# Swapping side chains on a minibinder for a DUF3617 protein

The target is a DUF3617 domain-containing protein from Roseateles, and the sequence here may be just one domain of it. Its binding site spans strands, helices and loops, mixing hydrophobic patches with serines, glycines and charged side chains.

Target sequence: MLQLRSIRPSVLPAALSLTLFAGACSAAPILEVNPGLWTSDSEIWINGQSIKPGVQALRSKLRSRLTDAQKAEMDRQQAAEKQACLSPQQAKIDLAAYLESALSGSGPWKCELSGIKMNTSEATGKYICRTGGGGLTQGSFAATYGPSSYRIELKGRGNAVDGRNGNAVGAEEVDQRMLSTGRWLGSSC

The starting design is a 64-residue minibinder with two helices: MSEEEIREEYDRMLLELLKEDIKEHLYGGRKVTKKEEATIEIILHAFFMYLSAQRFFKKIAKKK

Modelled complex:
């Protein structure tokens, strides 16, 4: 074994190896964008049909069930959703952590990213999400970005899952595509 | 309640309303099968992703 120079004196440098693992896990690429005022837009399609009109209809229906104070707060949040002011610190973005949060957040969906490849201008990867009701959504994402803009696209498919073997068994296929874009408007908020 | 907690509550209310609408209009108000329940959850997830994407920079701006 020693005669083969197996590079397994790993016992002593194990701490160094662990440090490298920890560094790789915690040193995910940080995107640096321009601080200041940003605007964003998003769209999602289910089986090729935009859900934006459906979301608008649901918001109107919800609004009819709210008090005047709740309506005012809902309206204020909707008006502010598409713009944000980023400080220099906030302009350093952990994209992988953000995508995981966007896919699962505080909701009941359990999502994982895998196969992530990133550089200074683009990223790709896979995602898979499971629901408590036996649904499975999986697909890929692709992002391009720079100091003043970003474009993130997710393409996926949802199926019912056969609990016996974990394979998709749904009769109805739910194809989905999401496009999220952002644009820097200037340094002043 | 923080601004994020209020926003999440409204998102939850929208998704519950969507679930009701799907059951009533796509499945006729009858008891849904397991496959139909899974389909509903997949549709709800797509709406959640849309709502979450709309507040993308607001989430970043709240982190310090």

All the structures and binding outcomes below are computed, not measured. Each variant adds several swaps to the baseline, the best design so far, so the role of any single swap is an inference. Swaps always refer to the binder.

## A38V+I42V+F57M+A61E

Predicted binding after these swaps is about unchanged. Both new valines on helix 2 touch less of the target, with Val38 losing target Ala160 and Val42 losing target Gly135 and Asn159. Met57 keeps most of the phenylalanine's neighbors, while Glu61 adds a hydrogen bond to the backbone of target Cys85. Gains and losses may cancel, and the baseline stays.

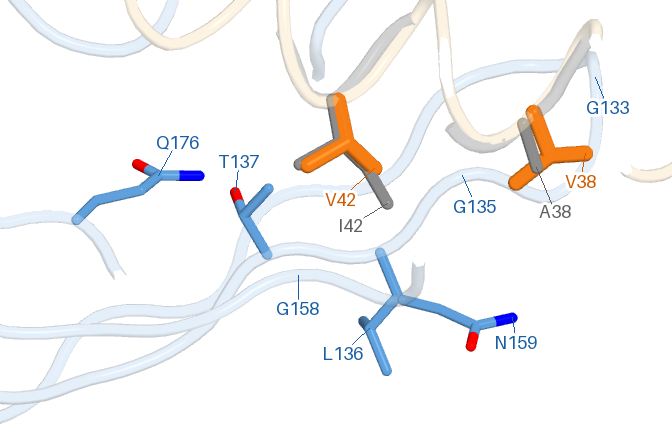
I42V and A38V near target Gly135, Gly158 and Asn159, with old side chains in gray, new ones in orange and target residues in blue. These views use one predicted model apiece and draw its polar contacts as dashes; the discussion ignores those that don't recur across predictions.

## L17I+L26K+F56Y

Put simply, this trio is predicted to make the binder stick more tightly. On helix 1, Ile17 still lies against target Leu58, Lys61 and Leu62 and now reaches Arg65 too. Lys26 forms a salt bridge with target Glu172, where leucine had no lasting partner. On helix 2, Tyr56 stays against target Tyr98 but trades Tyr150 for Ser101. The new charge pair and broader packing are both plausible contributors. This variant becomes the baseline.

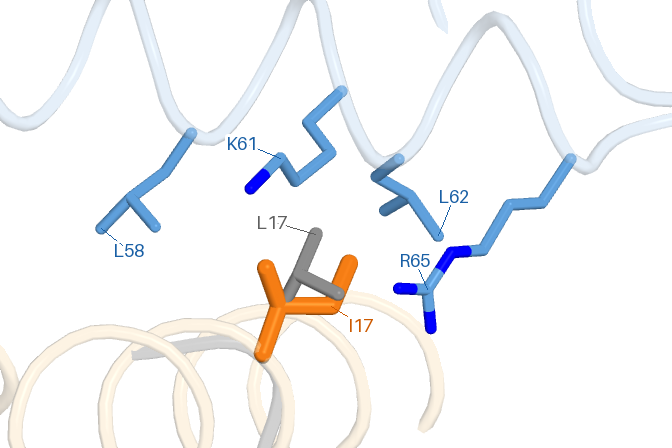
L17I beside target Leu58, Lys61, Leu62 and Arg65.

## Y56I+F57W+K59T

Compared with the new baseline, this variant is predicted to bind about equally well. Trp57 retains contact with target Trp38, Leu86 and Tyr150, suggesting that this hydrophobic pocket has room for a larger ring. Ile56 and Thr59 both rest against target Tyr98, but Lys59's hydrogen bond to target Ser101 is gone. The swaps are not kept.

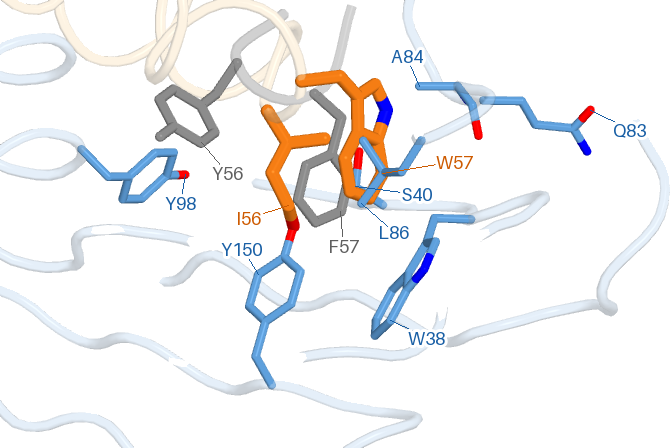
F57W and Y56I among target Trp38, Leu86, Tyr98 and Tyr150.

## E20Y+I43W+H45T

This variant shows a large loss in predicted affinity. The binder's His45 had nestled against target Trp109 and Cys129 while hydrogen bonding to Thr137 and the backbone of Leu103. Threonine seems too short for that job and only grazes Trp109. Tyr20 gives up a salt bridge to target Arg65, and although Trp43 finds target Ile51, the binder shifts position. The baseline stands.

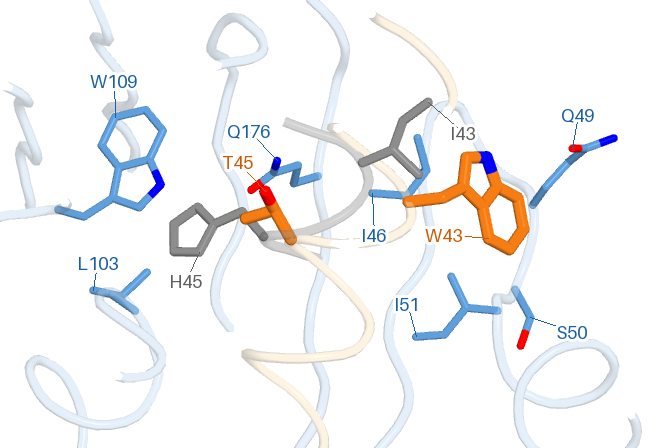
H45T and I43W with target Ile46, Ile51, Leu103 and Trp109.

## R7Y+I17F+F47Y

Between the baseline and this variant, the better predicted binder is the baseline. Tyr7 still touches target Gln77 but, being neutral, cannot replace arginine's salt bridge to Glu81. Phe17 loses target Leu62. Tyr47 keeps the same hydrophobic neighbors, where its added hydroxyl may be a poor fit.

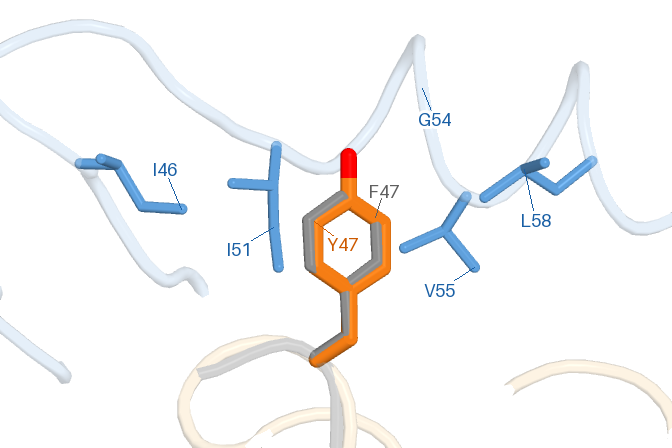
F47Y against target Ile46, Ile51, Val55 and Leu58.

## E20Y+K35D+A38I

After these swaps, modelled binding is sharply reduced. Tyr20 again forfeits the salt bridge to target Arg65. Lys35 had hydrogen bonded to the backbone of target Val169, whereas Asp35 puts a negative charge near target Glu172, which probably repels it. Bulkier Ile38 loses alanine's contact with target Ala160, and the binder's Ile42 loses contacts nearby. None of the swaps is kept.

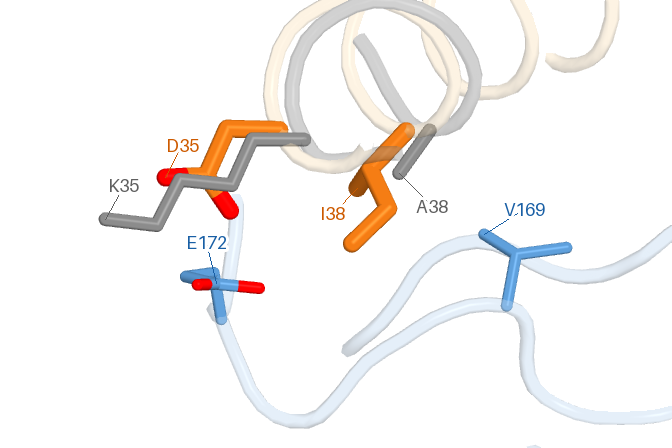
A38I and K35D near target Val169 and Glu172, with the old binder laid onto the new pose.

## A38G+E41R+Q54I

Set against the baseline, this variant is predicted to bind far worse. Arg41 gains a salt bridge to target Asp162 but also approaches the positive Arg164. Ile54 picks up target Ser40, Asp41 and Ser42, while Gly38 hardly reaches target Ala160 and may loosen its own helix. The binder shifts, and its Arg7 and Tyr10 lose contacts on helix 1, which may outweigh the local gains.

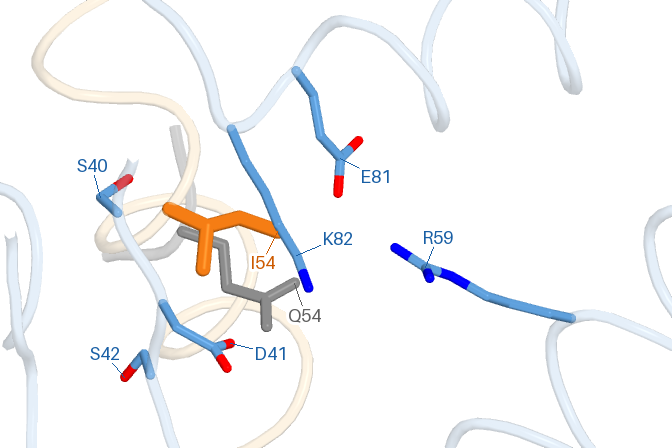
Q54I beside target Ser40, Asp41, Ser42 and Glu81.

## M49A+F57I+K62P

The computed result for this variant is a steep drop in affinity. Met49 had reached target Ile44 and Leu103, which alanine only brushes, probably leaving a gap. Ile57 keeps target Leu86 and Tyr150 but loses Trp38, Ser40 and Ile93. Pro62 touches target Gln90, though proline may disturb the end of helix 2. The baseline remains.

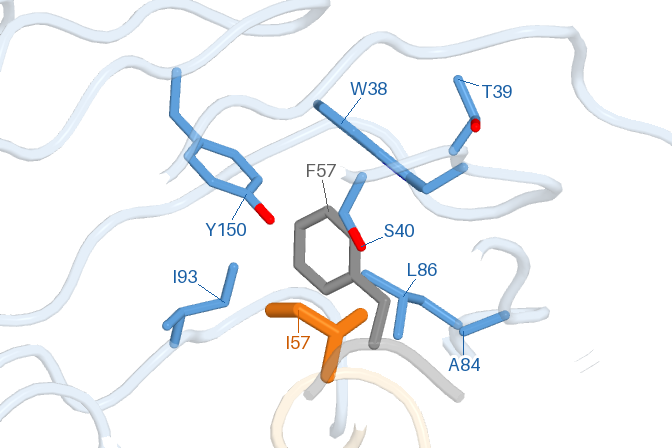
F57I among target Trp38, Leu86, Ile93 and Tyr150.

## E8H+L14W+L18V

Of the two designs, the baseline is expected to bind better than this variant. Trp14 adds target Val55 to leucine's contacts, but shorter Val18 nearly lets go of target Leu58. Position 8 stays at the fringe, by target Ser106. Elsewhere, the binder's Phe47 loses target Leu58 and its Tyr10 loses a hydrogen bond, so redistributing bulk along helix 1 may unsettle the surrounding fit.

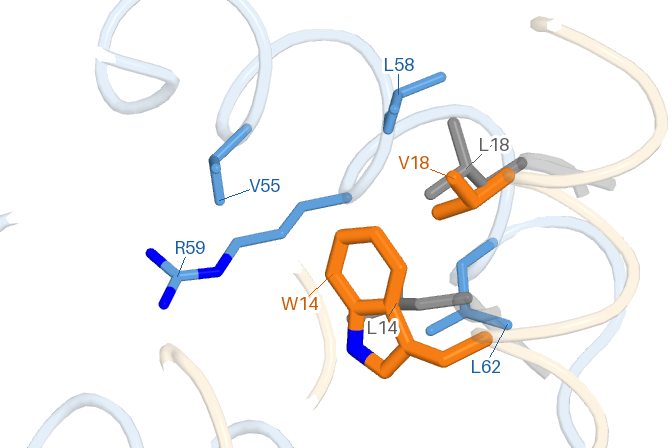
L14W and L18V facing target Val55, Leu58, Arg59 and Leu62.

## E20Y+K26A+K35M+F57A

Following these swaps, predicted binding is greatly reduced. They remove the side chains that formed salt bridges to target Arg65 and Glu172, the lysine that bonded to the backbone of target Val169, and the ring in the pocket by target Trp38. The variant cannot be placed reliably on the target, so its new contacts are unknown. It is set aside.

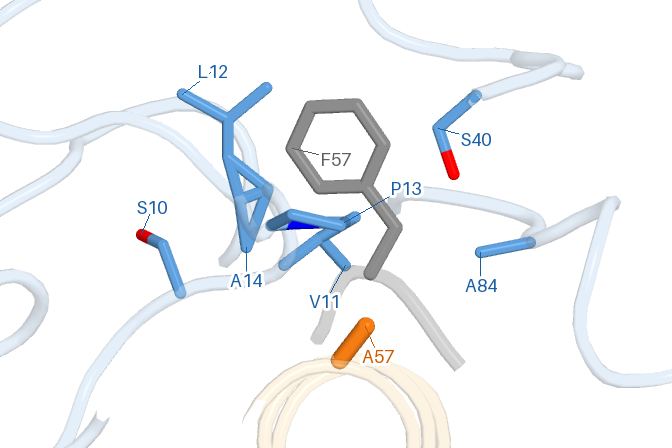
F57A, with target Ser40, Ala84 and the stretch from Ser10 to Ala14.

## L44H+A53Y+K63R

In short, this set is predicted to make the binder hold on much less tightly. His44 loses leucine's hydrophobic contact with target Trp109, and Arg63 loses a backbone hydrogen bond to target Gln90. Tyr53 touches target Ala102 as well as Met178, but a large ring in an alanine's space may wedge the surfaces apart. The baseline is unchanged.

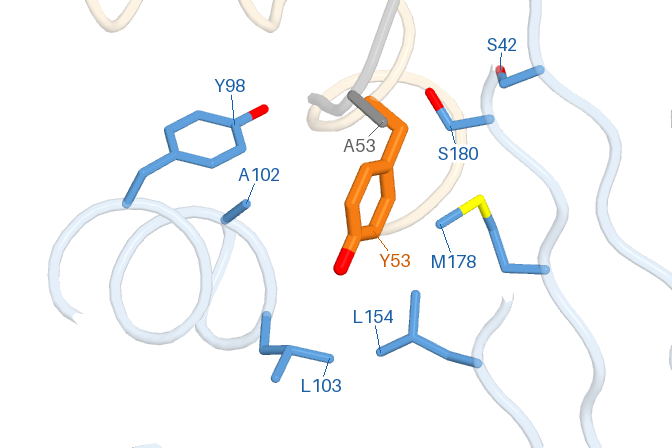
A53Y among target Ser42, Ala102, Leu103 and Met178.

## Y50F+Q54S+F57Q

Weighed against the baseline, this variant has far worse computed binding. The binder's Tyr50 had lain across target Ser42, Glu43, Ile44, Ile51 and Val55, and its Gln54 against Glu81. Putting polar glutamine at the hydrophobic pocket of position 57 could be costly, as could removing Tyr50's hydroxyl. No dependable model of the complex emerges to help decide, and the variant is dropped.

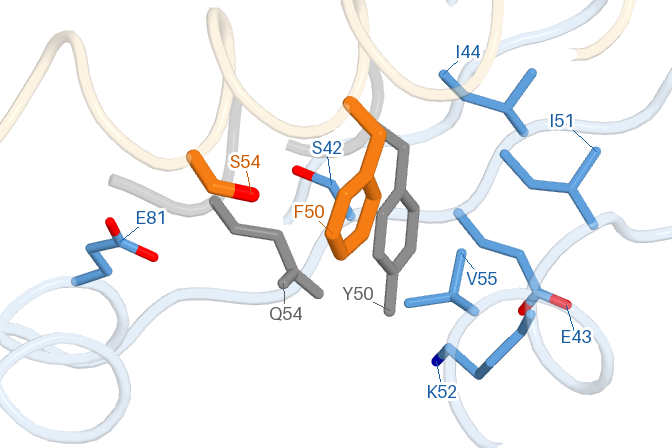
Y50F and Q54S with target Ser42, Ile44, Ile51 and Glu81.

## Y10E+E20D+E41L

For this variant, the prediction is a large loss in affinity. Tyr10 had leaned on target Met74 and hydrogen bonded to the backbone of Gln70, and glutamate preserves neither interaction. Asp20 keeps its charge yet loses the salt bridge to target Arg65, perhaps because it is a carbon shorter. Leu41 trades target Thr131 for Val169. The baseline holds.

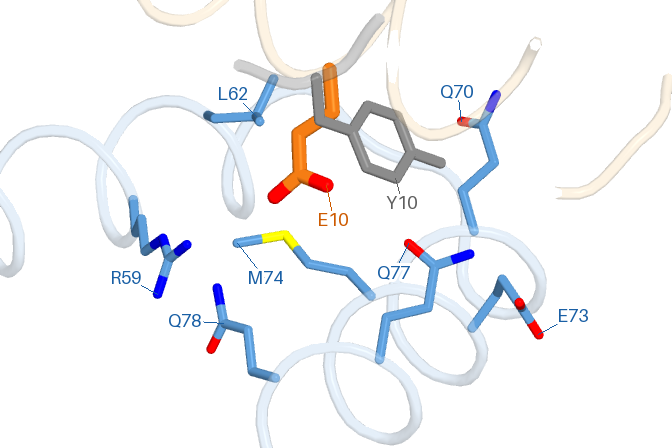
Y10E near target Gln70, Met74 and Gln77.

## T39Y+A53S+K58A

Between this variant and the baseline, the better predicted binder is the variant. Tyr39 lies against target Glu172 and Val174, which threonine scarcely reached. Ser53 stays by target Met178 and adds a hydrogen bond to Ser42, gaining a polar partner with little extra bulk. These gains appear to outweigh the loss of Lys58's hydrogen bond to the backbone of target Gln83. All three swaps carry forward.

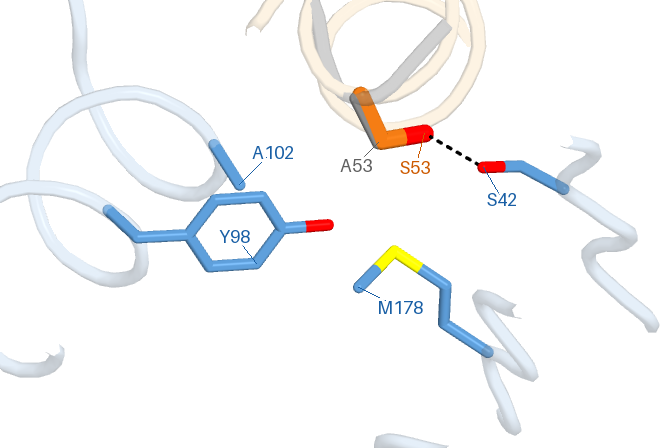
A53S beside target Ser42, Tyr98, Ala102 and Met178.

## K35E+F47W+K63N

Predicted binding after these swaps is much weaker. Trp47 keeps target Val55 and Leu58 but loses Ile51 and Gly54, suggesting that the larger ring sits less snugly. Glu35 brings an acid to the edge of target Glu172, and Asn63 loses the backbone hydrogen bond to target Gln90. These swaps are left behind.

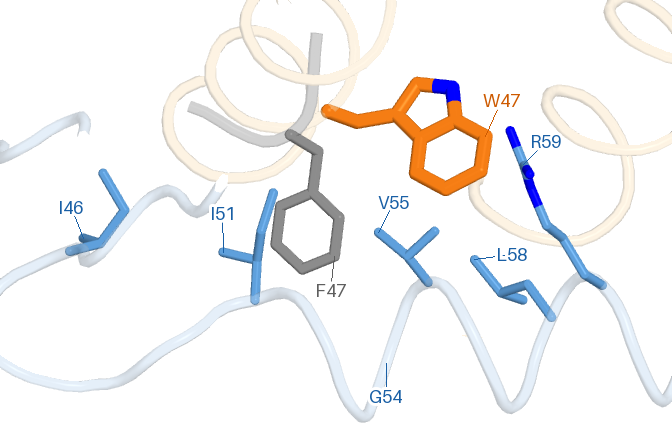
F47W against target Ile51, Gly54, Val55 and Leu58.

## R55I+F57G+A58V

Put plainly, this combination is expected to make the binder stick far less tightly. With no side chain, Gly57 abandons target Trp38, Ile93 and Tyr150, and it may also destabilize helix 2. Ile55 loses arginine's contact with target Glu81, while Val58 merely skims target Arg76. The baseline stays.

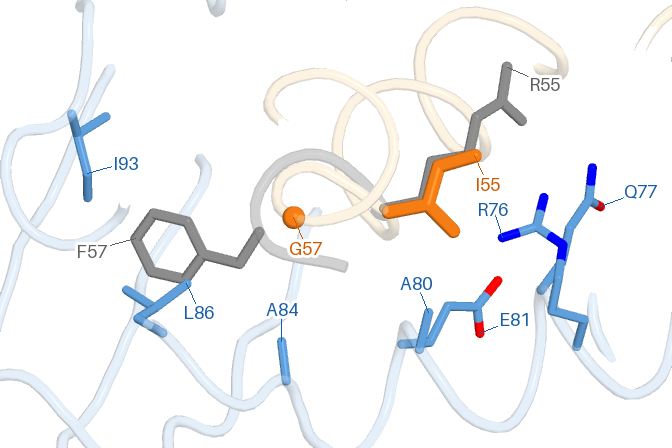
F57G and R55I with target Glu81, Ala84, Leu86 and Ile93.

## K19A+R55S+F57L+K59R

Compared with the baseline, this variant is predicted to bind better. Arg59 hydrogen bonds to target Ser101, which the baseline's lysine only brushes. Leu57 keeps a hydrophobic group against target Tyr150, exchanging Trp38 and Ile93 for Ser40. Ser55 still touches target Glu81, and position 19 has no lasting target contact before or after. The binder's Glu41 also gains a hydrogen bond to target Thr131, so added polar contacts may explain the gain. All four swaps are kept.

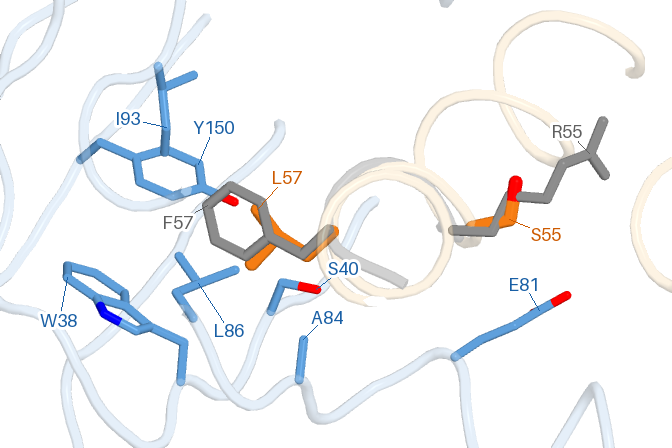
F57L and R55S near target Trp38, Ser40, Glu81 and Tyr150.

## L15I+L44T+F48E+M49W

Following these swaps, computed binding is reduced. The binder's Leu44 and Phe48 had both rested on target Trp109, with Leu15 at its margin, and none of their replacements does. Glu48 instead hydrogen bonds to the backbone of target Gly107, and Trp49 extends to target Ile44, Tyr127 and Gln176. Those additions apparently fail to repay the lost hydrophobic cover, and the baseline stands.

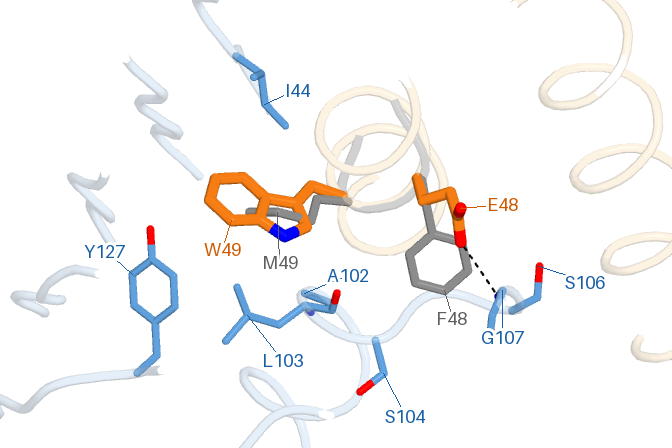
M49W and F48E among target Ile44, Leu103, Gly107 and Tyr127.

## The resulting design

The best design combines L17I+L26K+F56Y, T39Y+A53S+K58A and K19A+R55S+F57L+K59R. It is predicted to bind far better than the start, and its interface is modelled with confidence.

Final sequence: MSEEEIREEYDRMLLEILAEDIKEHKYGGRKVTKKEEAYIEIILHAFFMYLSSQSYLARIAKKK

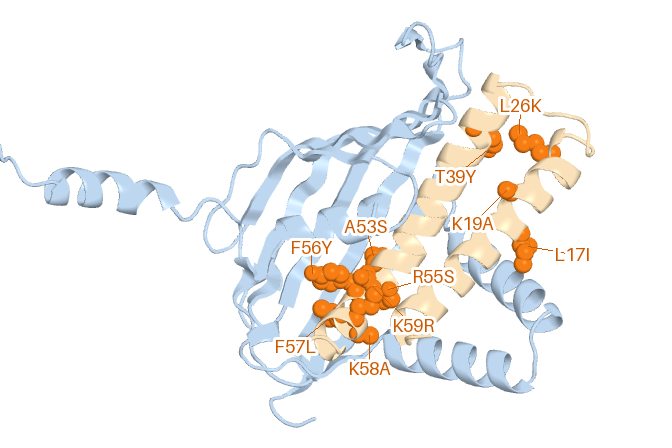
The final complex, with the target in pale blue, the binder in pale orange and side chains that differ from the start as orange spheres.

## What this target wants

The predictions favor a largely hydrophobic center on helix 2. Leu44 and Phe48 cover target Trp109, Met49 reaches target Leu103, and Phe47 and Tyr50 meet target Ile51 and Val55. His45 supplies both a ring and a hydrogen bond. On helix 1, they favor Tyr10 against target Met74, and aliphatic side chains at 14, 17 and 18 around target Leu58.

Around that center, the favored designs have a small residue at 53, with serine bonding to target Ser42, along with tyrosines at 39 and 56 and an arginine at 59 that reaches target Ser101. Position 57 appears to want a sizable hydrophobic group. Phenylalanine, leucine, methionine and tryptophan all occur in designs that hold up, although isoleucine does not in the one combination tried.

The predictions disfavor sets that put a tiny or polar residue at 57, shrink 45 or 49, enlarge 47, place a ring at 53, uncover target Trp109, or bring an acid at 35 toward target Glu172. Every set that replaces Glu20 also fares poorly, though its salt bridge is not among the final contacts. Since no swap is tested alone, each of these preferences remains an inference.